The binder covers a helical face of its target, a two-component sensor kinase/response regulator from Enterobacteriaceae. This surface is largely acidic, with leucine, valine and proline side chains lying among the carboxylates. The binder, a 93-residue miniprotein, meets it with its third and fourth helices.

The target's sequence is: MLQMLLDFLPEVRNKVEEQLVGENPEGLVDLIHKLHGSCGYSGVPRMKNLCQLIEQQLRSGTKEEDLEPELLELLDEMDNVGREASKILG

The starting binder is: GDEEILAVYDRIYEQAEPERRAAVVRARAAVEEILKDPRAKREFVKGFNEFMGRIAAAQASGNYDEEDRERDARVLVGLAELHLEKLRLRLAQ

This is the structural model for those sequences.
Amino acid sequence: MLQMLLDFLPEVRNKVEEQLVGENPEGLVDLIHKLHGSCGYSGVPRMKNLCQLIEQQLRSGTKEEDLEPELLELLDEMDNVGREASKILG
Amino acid sequence: GDEEILAVYDRIYEQAEPERRAAVVRARAAVEEILKDPRAKREFVKGFNEFMGRIAAAQASGNYDEEDRERDARVLVGLAELHLEKLRLRLAQ
């Protein structure tokens, strides 16, 4: 469960970074939806809540460029989760 | 204004652990570069003001703690780095 989430994070991170610099990648909303699902029983409530917020805003019509702070927060939380998981998996 | 924005990064520096201060210095320098370019400045200031507004609202709620402050500082550092990268990419074309 946790390892599967960790294996997925690099793909999500790359696409978020592409969006932030204006490359406008395909499939960002679907990828965030998948990440949200992966957060289910994994003990990562902050990342789960961020994914839910971002997906909800995007589906309601908010433009990606207007979610710059939220996407930066998600990048930070992915780094945090990776660091905490490294301590556990050792 | 420009001075108020830079003051935010000075406060982040003052509150940062020593090992994080180099990143804050680079972020402040990035902001100085951004503020020199009118288009980059306008784009950066829009995001900066929106995020500062969210911080102000969170502070007013009474639930804003040190973890929140540290996270927000990291986001503000990231915002400066992002907008410098966008400026550099534009100028390289």
């Amino acid at each position: 469960m946790l390892q599967m989430l960790l294996d997925f994070l690099p793909e999500v991170r790359n696409k978020v970074e592409e969006q932030l610099v204006g490359e406008n990648p395909e499939g960002l909303v679907d990828l965030i939806h998948k990440l949200h699902g992966s957060c289910g029983y994994s003990g990562v409530p902050r990342m789960k809540n961020l994914c839910q917020l971002i997906e909800q805003q995007l589906r309601s019509g908010t433009k990606e460029e207007d979610l710059e702070p939220e996407l930066l927060e998600l990048l930070d939380e992915m780094d945090n989760v990776g660091r905490e998981a490294s301590k556990i998996l050792g | 204004g420009d001075e108020e924005i830079l003051a935010v990064y000075d406060r982040i520096y003052e509150q940062a652990e020593p090992e994080r201060r180099a990143a804050v210095v680079r972020a402040r320098a990035a902001v100085e570069e951004i503020l020199k370019d009118p288009r980059a400045k306008r784009e950066f200031v829009k995001g900066f003001n929106e995020f500062m507004g969210r911080i102000a609202a969170a502070q007013a709620s009474g639930n804003y703690d040190e973890e929140d402050r540290e996270r927000d500082a990291r986001v503000l550092v990231g915002l400066a780095e992002l907008h410098l990268e966008k400026l550099r990419l534009r100028l390289a074309q």

Nothing here is tested at the bench: every structure and every effect on binding is a model's prediction. All substitutions are in the binder, and each mutant is compared with the parent sequence, the best design up to that point.

Does changing arginine 54 to leucine strengthen the binder's hold? No, predicted binding gets much weaker. From helix 3, Arg54 forms salt bridges with the target's Glu70 and Glu73. Leucine only grazes the target's Pro69 and Glu70, and the loss of both charge pairs probably accounts for the fall.

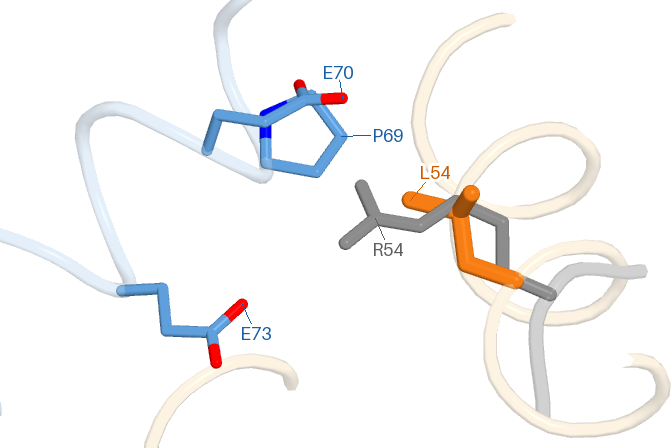
Arginine 54 to leucine near Pro69, Glu70 and Glu73, with the old side chain gray, the new one orange and target residues blue. In every panel, a dashed line is a polar contact in that particular model; only those that persist from model to model count as bonds in the text.

Do glutamate 50 to tyrosine, arginine 71 to tryptophan and leucine 82 to tyrosine together help or harm? They harm predicted binding severely. In the parent, Glu50 lies near the target's Glu70, Arg71 rests against its Arg46, and Leu82 touches its Leu20 and Glu68. With these bulky rings in place, the model finds no reliable way to dock the binder, and we cannot tell which is responsible.

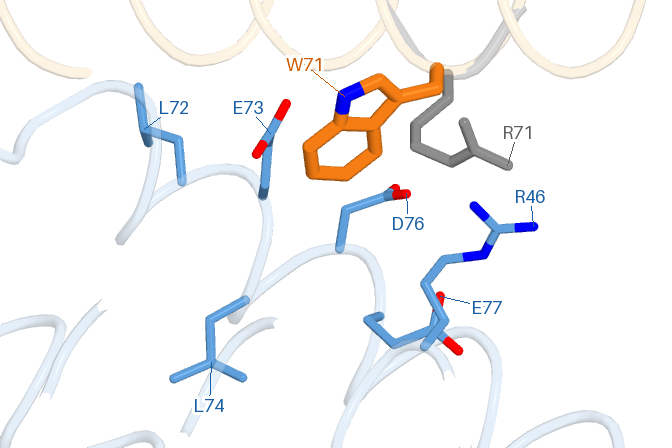
Arginine 71 to tryptophan, laid onto the parent's pose, near target Arg46, Glu73, Asp76 and Glu77.

Could valine 75 to histidine, glycine 78 to isoleucine and glutamate 85 to tryptophan boost affinity? No, the model expects them to reduce it. Along helix 4, His75 gives up valine's contact with the target's Leu72 but hydrogen-bonds to its Asp76. Ile78 leans on Leu72, and Trp85 spreads from the target's Val21 to its Glu17 and Glu18. Meanwhile, the binder's Arg54 loses its bridge to Glu73 and its Leu82 loses its packing, so the added bulk may dislodge more useful contacts.

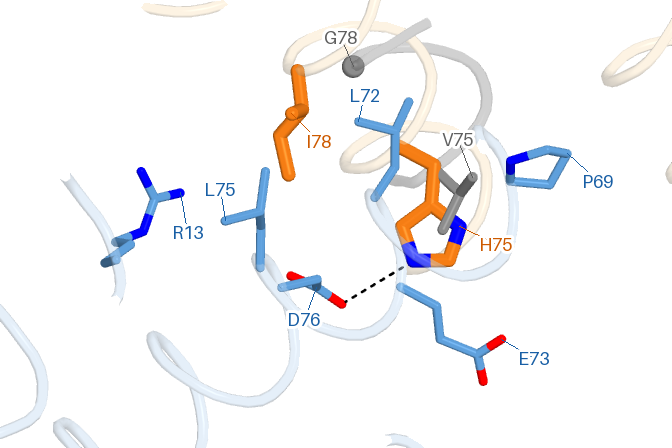
Valine 75 to histidine and glycine 78 to isoleucine, near target Leu72, Glu73 and Asp76.

With glycine 47 to glutamine, is binding increased, decreased or unchanged? Essentially unchanged, by prediction. This helix 3 glycine has no lasting contact, while glutamine hydrogen-bonds to the backbone of the target's Glu65. An exposed hydrogen bond may gain little over one made to water. The starting design remains the parent.

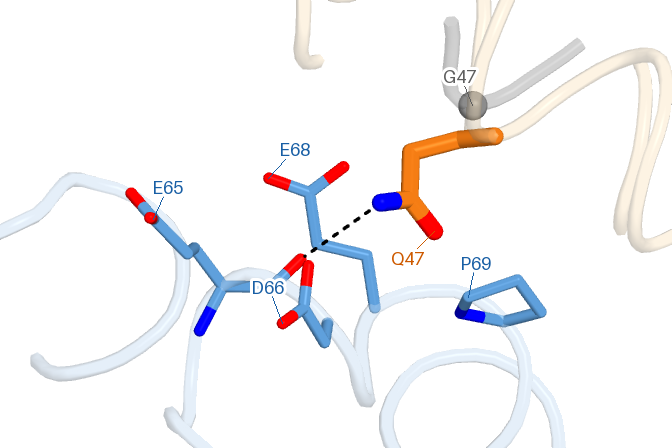
Glycine 47 to glutamine, near target Glu65, Asp66, Glu68 and Pro69.

Would you say valine 75 to lysine raises binding? It doesn't; it lowers predicted binding sharply. Val75 fits against the target's Leu72 and Glu73, whereas the mutant has no dependable docked position. A positive charge seems apt beside a glutamate, but this spot may need a compact, nonpolar group.

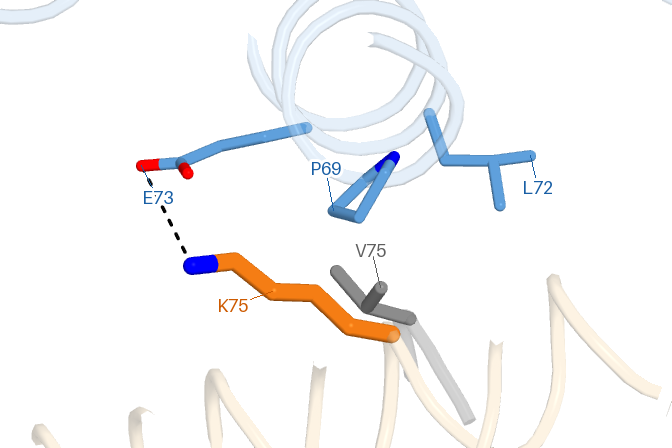
Valine 75 to lysine, near target Pro69, Leu72 and Glu73.

Does arginine 54 to serine tighten the hold? No, modelled binding weakens. Serine keeps no regular contact with the target, so the bridges to Glu70 and Glu73 vanish again. Polarity alone apparently cannot replace reach and charge, though the contacts do not explain why serine costs less than leucine.

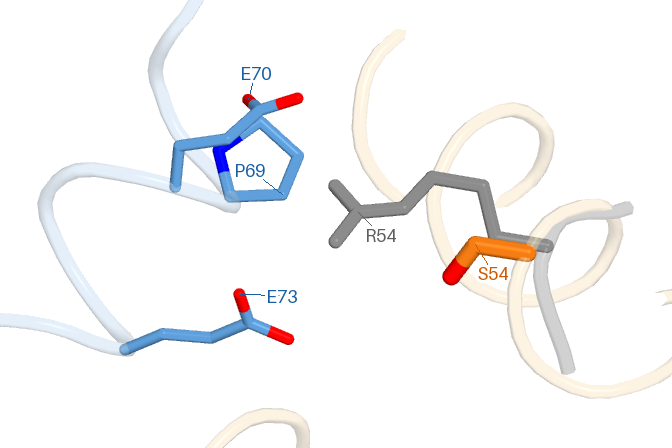
Arginine 54 to serine, near target Pro69, Glu70 and Glu73.

Is valine 75 to tyrosine a help or a harm? A serious harm, the model predicts. Valine's snug contact with the target's Leu72 and Glu73 gives way to a complex that cannot be placed with confidence. Taken with lysine, this suggests there is little room here.

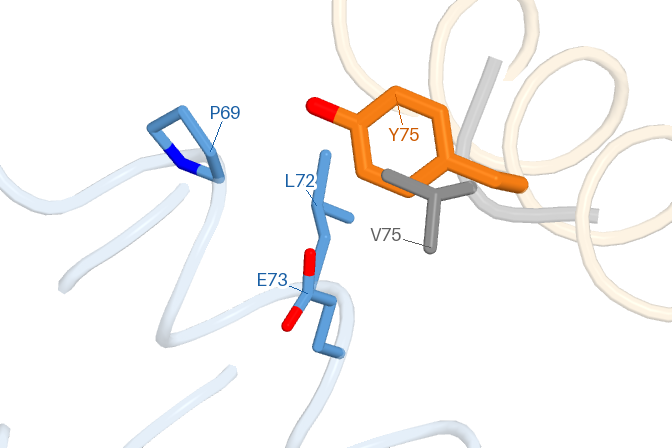
Valine 75 to tyrosine, near target Pro69, Leu72 and Glu73.

Could leucine 79 to aspartate improve affinity? No, it is expected to reduce it greatly. Leu79, on helix 4, lies against the target's Glu68 and Leu72, and the mutant yields no convincing complex. Aspartate would presumably remove nonpolar surface while putting a negative charge beside Glu68.

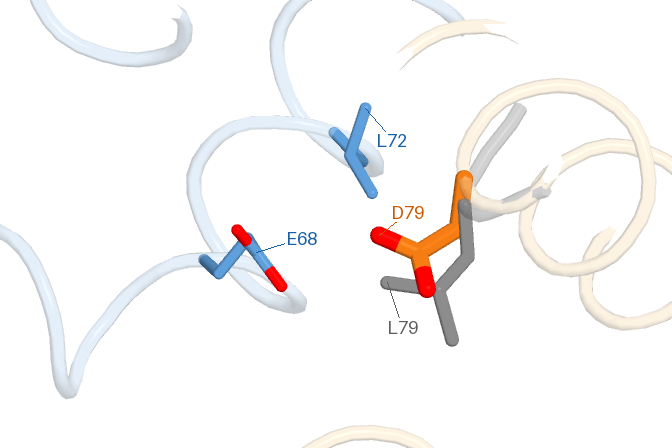
Leucine 79 to aspartate, laid onto the parent's pose, near target Glu68 and Leu72.

How would you classify binding after arginine 71 to glutamine? Decreased, and heavily so in the prediction. Arg71, on helix 4, packs against the target's Arg46 despite their shared charge, and glutamine replaces that pairing with a hydrogen bond. This looks like a good trade, so the contacts do not explain the result. Perhaps the arginine's charge suits the wider acidic surface.

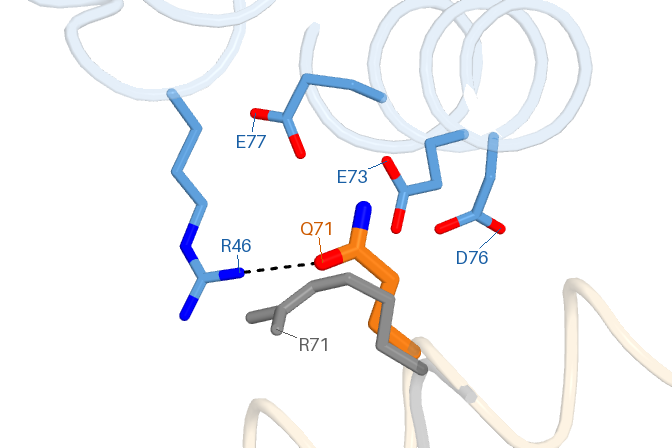
Arginine 71 to glutamine, near target Arg46, Glu73, Asp76 and Glu77.

Does leucine 89 to arginine raise binding? It does, according to the model. Near the end of helix 4, leucine only brushes the target's Val21, while the longer arginine lies against it. That reach, and a positive charge facing an acidic target, may both contribute. This mutant becomes the parent sequence.

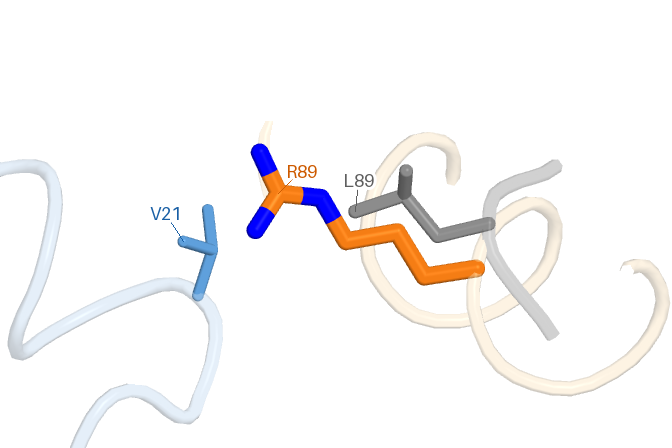
Leucine 89 to arginine, beside target Val21.

Does glutamate 50 to arginine strengthen the grip? Yes, predicted binding is stronger. In the parent, this helix 3 glutamate sits close to the target's Asp66, acid against acid. Arginine hydrogen-bonds to the backbone of Asp66, touches Pro69 and forms a salt bridge with Glu70, plausibly turning repulsion into attraction. The parent sequence now carries both Arg50 and Arg89.

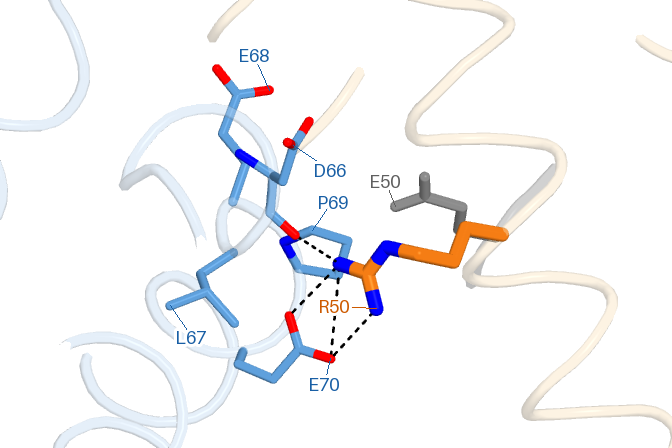
Glutamate 50 to arginine, near target Asp66, Pro69 and Glu70.

Do leucine 82 to lysine, histidine 83 to phenylalanine and arginine 89 to asparagine help or harm? They do considerable harm to computed binding. Of leucine's contacts with the target's Leu20, Val21 and Glu68, Lys82 keeps only Leu20. Phe83 touches Glu68 but cannot make histidine's hydrogen bond. Asn89 loses Val21 and the salt bridge that Arg89 makes, in this parent, with the target's Glu23. The end of helix 4 seems to loosen, though no single substitution can be blamed.

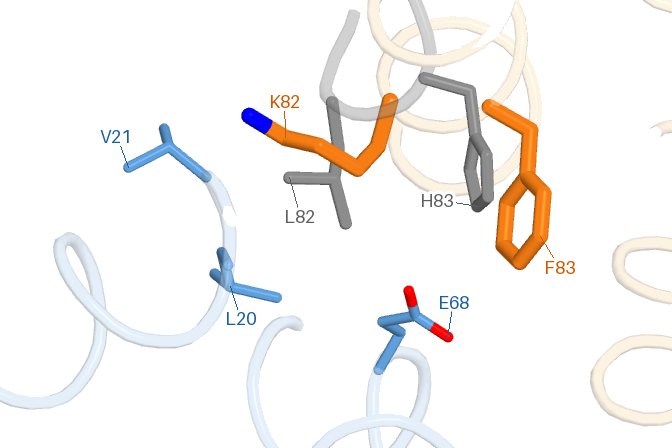
Leucine 82 to lysine and histidine 83 to phenylalanine, near target Leu20, Val21 and Glu68.

Might leucine 79 to isoleucine boost affinity? No, the prediction is a drop. Both side chains touch the target's Leu72, so the contacts offer no explanation. Isoleucine branches closer to the backbone, which may suit the helix or the fit less well.

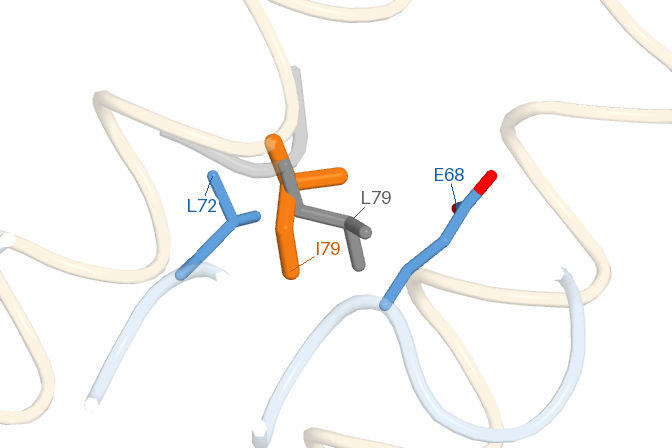
Leucine 79 to isoleucine, near target Glu68 and Leu72.

Does arginine 89 to isoleucine leave binding increased, decreased or unchanged? About unchanged, as modelled. Isoleucine scarcely reaches the target's Val21 and gives up the salt bridge with Glu23. That is surprising after arginine's gain over leucine, and it warns us against treating those contacts as essential. Arg89 stays.

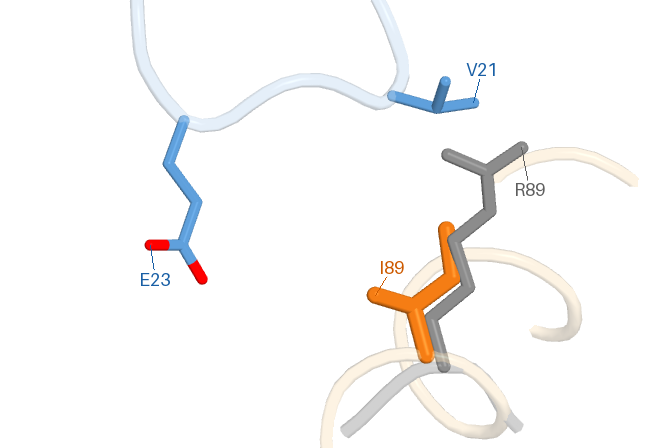
Arginine 89 to isoleucine, near target Val21 and Glu23.

Can you say whether leucine 79 to tyrosine raises binding? It doesn't; predicted binding is flat. The ring keeps the target's Leu72 and extends over Glu68 and Pro69. However, the binder's Arg50 slips off Pro69, and its Leu82 and Arg89 leave Val21, so gains and losses may cancel. The parent keeps leucine.

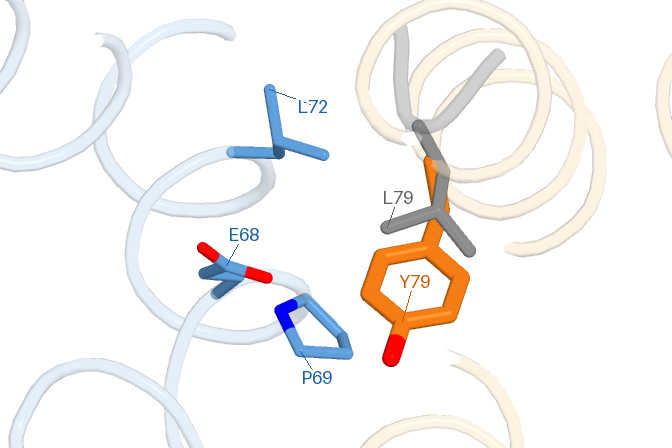
Leucine 79 to tyrosine, near target Glu68, Pro69 and Leu72.

Does leucine 79 to glutamate make the binder hold more firmly? No, binding is expected to weaken. Glutamate reaches the same target residues as tyrosine, and the same neighboring contacts are lost, but it also brings a negative charge close to the target's Glu68. As with aspartate, repulsion is a likely cost.

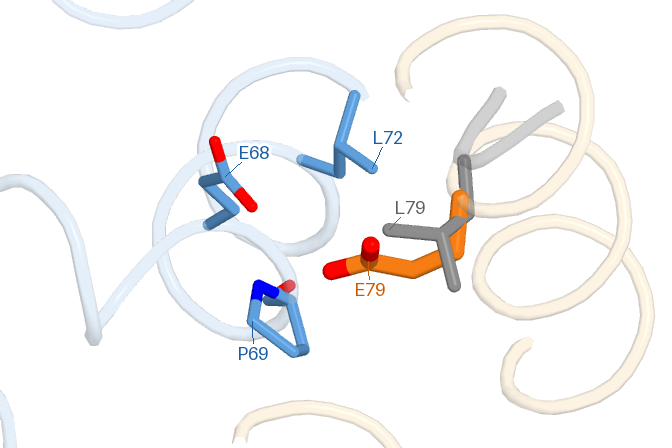
Leucine 79 to glutamate, near target Glu68, Pro69 and Leu72.

Do glycine 47 to glutamine, leucine 79 to tyrosine and glutamate 85 to phenylalanine help or harm? They help, the model predicts. Where glycine hardly meets the target, Gln47 hydrogen-bonds to Asp66 and rests on Pro69. Tyr79 again spans Glu68, Pro69 and Leu72, and Phe85 settles on Val21, which glutamate only skims. The binder's Lys86 and Arg89 gain hydrogen bonds to the backbone of the target's Leu20 and Val21, respectively, though Arg50 and Arg89 lose some packing.

Gln47 and Tyr79 are each neutral alone, the former in an earlier parent, and Phe85 is never tried alone. The gain could therefore come from phenylalanine or from the combination. All three enter the parent sequence.

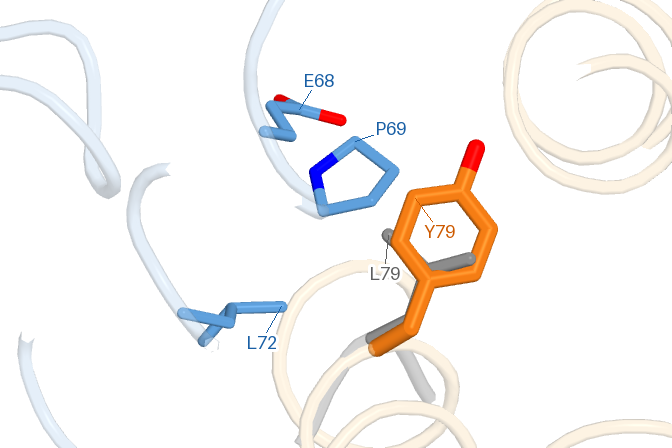
Leucine 79 to tyrosine within the triple mutant, near target Glu68, Pro69 and Leu72.

Could phenylalanine 51 to tyrosine, arginine 54 to tyrosine and lysine 86 to glutamine increase affinity? No, predicted affinity falls steeply. In the parent, Phe51 sits on the target's Pro69, Arg54 pairs with its Glu70 and Glu73, and Lys86 engages its Glu68 and the Leu20 backbone. The mutant has no trustworthy docking arrangement. Removing positive charge from both helices is a plausible cause, although the substitutions cannot be separated.

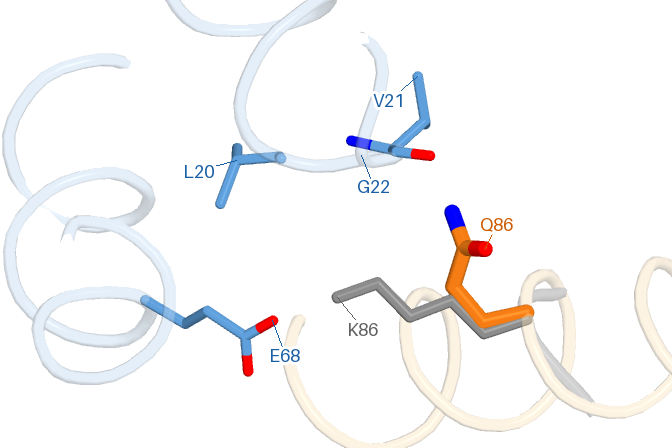
Lysine 86 to glutamine, laid onto the parent's pose, near target Leu20, Val21 and Glu68.

Where does arginine 54 to proline leave binding: higher, lower or level? Far lower, by prediction. Proline makes no lasting target contact, forfeiting the bridges to Glu70 and Glu73, and it may also distort helix 3. The binder's Gln47 shifts too, from the target's Asp66 and Pro69 toward Glu65 and Glu68.

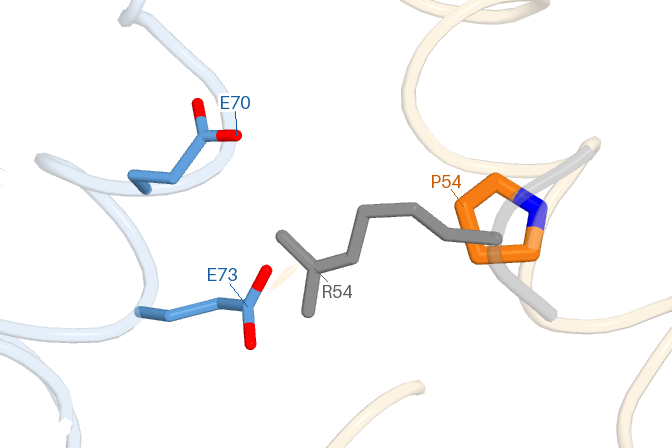
Arginine 54 to proline, near target Glu70 and Glu73.

The best design overall thus adds Gln47, Arg50, Tyr79, Phe85 and Arg89 to the starting binder. It is predicted to bind far better than the start, and its interface is modelled with confidence.

Its sequence is: GDEEILAVYDRIYEQAEPERRAAVVRARAAVEEILKDPRAKREFVKQFNRFMGRIAAAQASGNYDEEDRERDARVLVGYAELHLFKLRRRLAQ

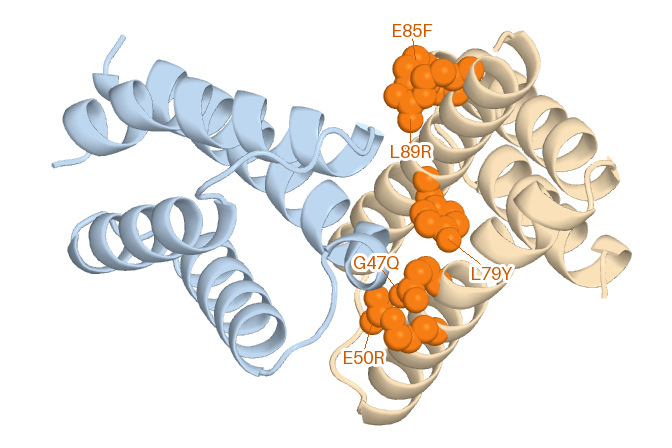
The final complex, with the target pale blue, the binder pale orange and side chains that differ from the start as orange spheres.

What, then, does this target want? The predictions favor long, positive side chains facing its acids. The clearest cases are the binder's Arg54, against Glu70 and Glu73, and Arg50, against Asp66 and Glu70. Its Lys46, Arg74 and Lys86 also bridge to the target's Asp66, Asp76 and Glu68, respectively, though none is tested alone. Arg71 is worth keeping despite its like-charged neighbor.

Among these charges, the predictions favor fitted packing on the target's Pro69 and Leu72, with a small valine at binder position 75, leucine or tyrosine at 79, and Phe51 alongside. Leu82 and Phe85 cover the target's Leu20 and Val21, while His83 and Gln47 supply hydrogen bonds in the best design. Position 89 does about as well with isoleucine as with arginine. The predictions argue against replacing Arg54, putting long or bulky side chains at 75, placing an acid at 50 or 79, and using isoleucine at 79.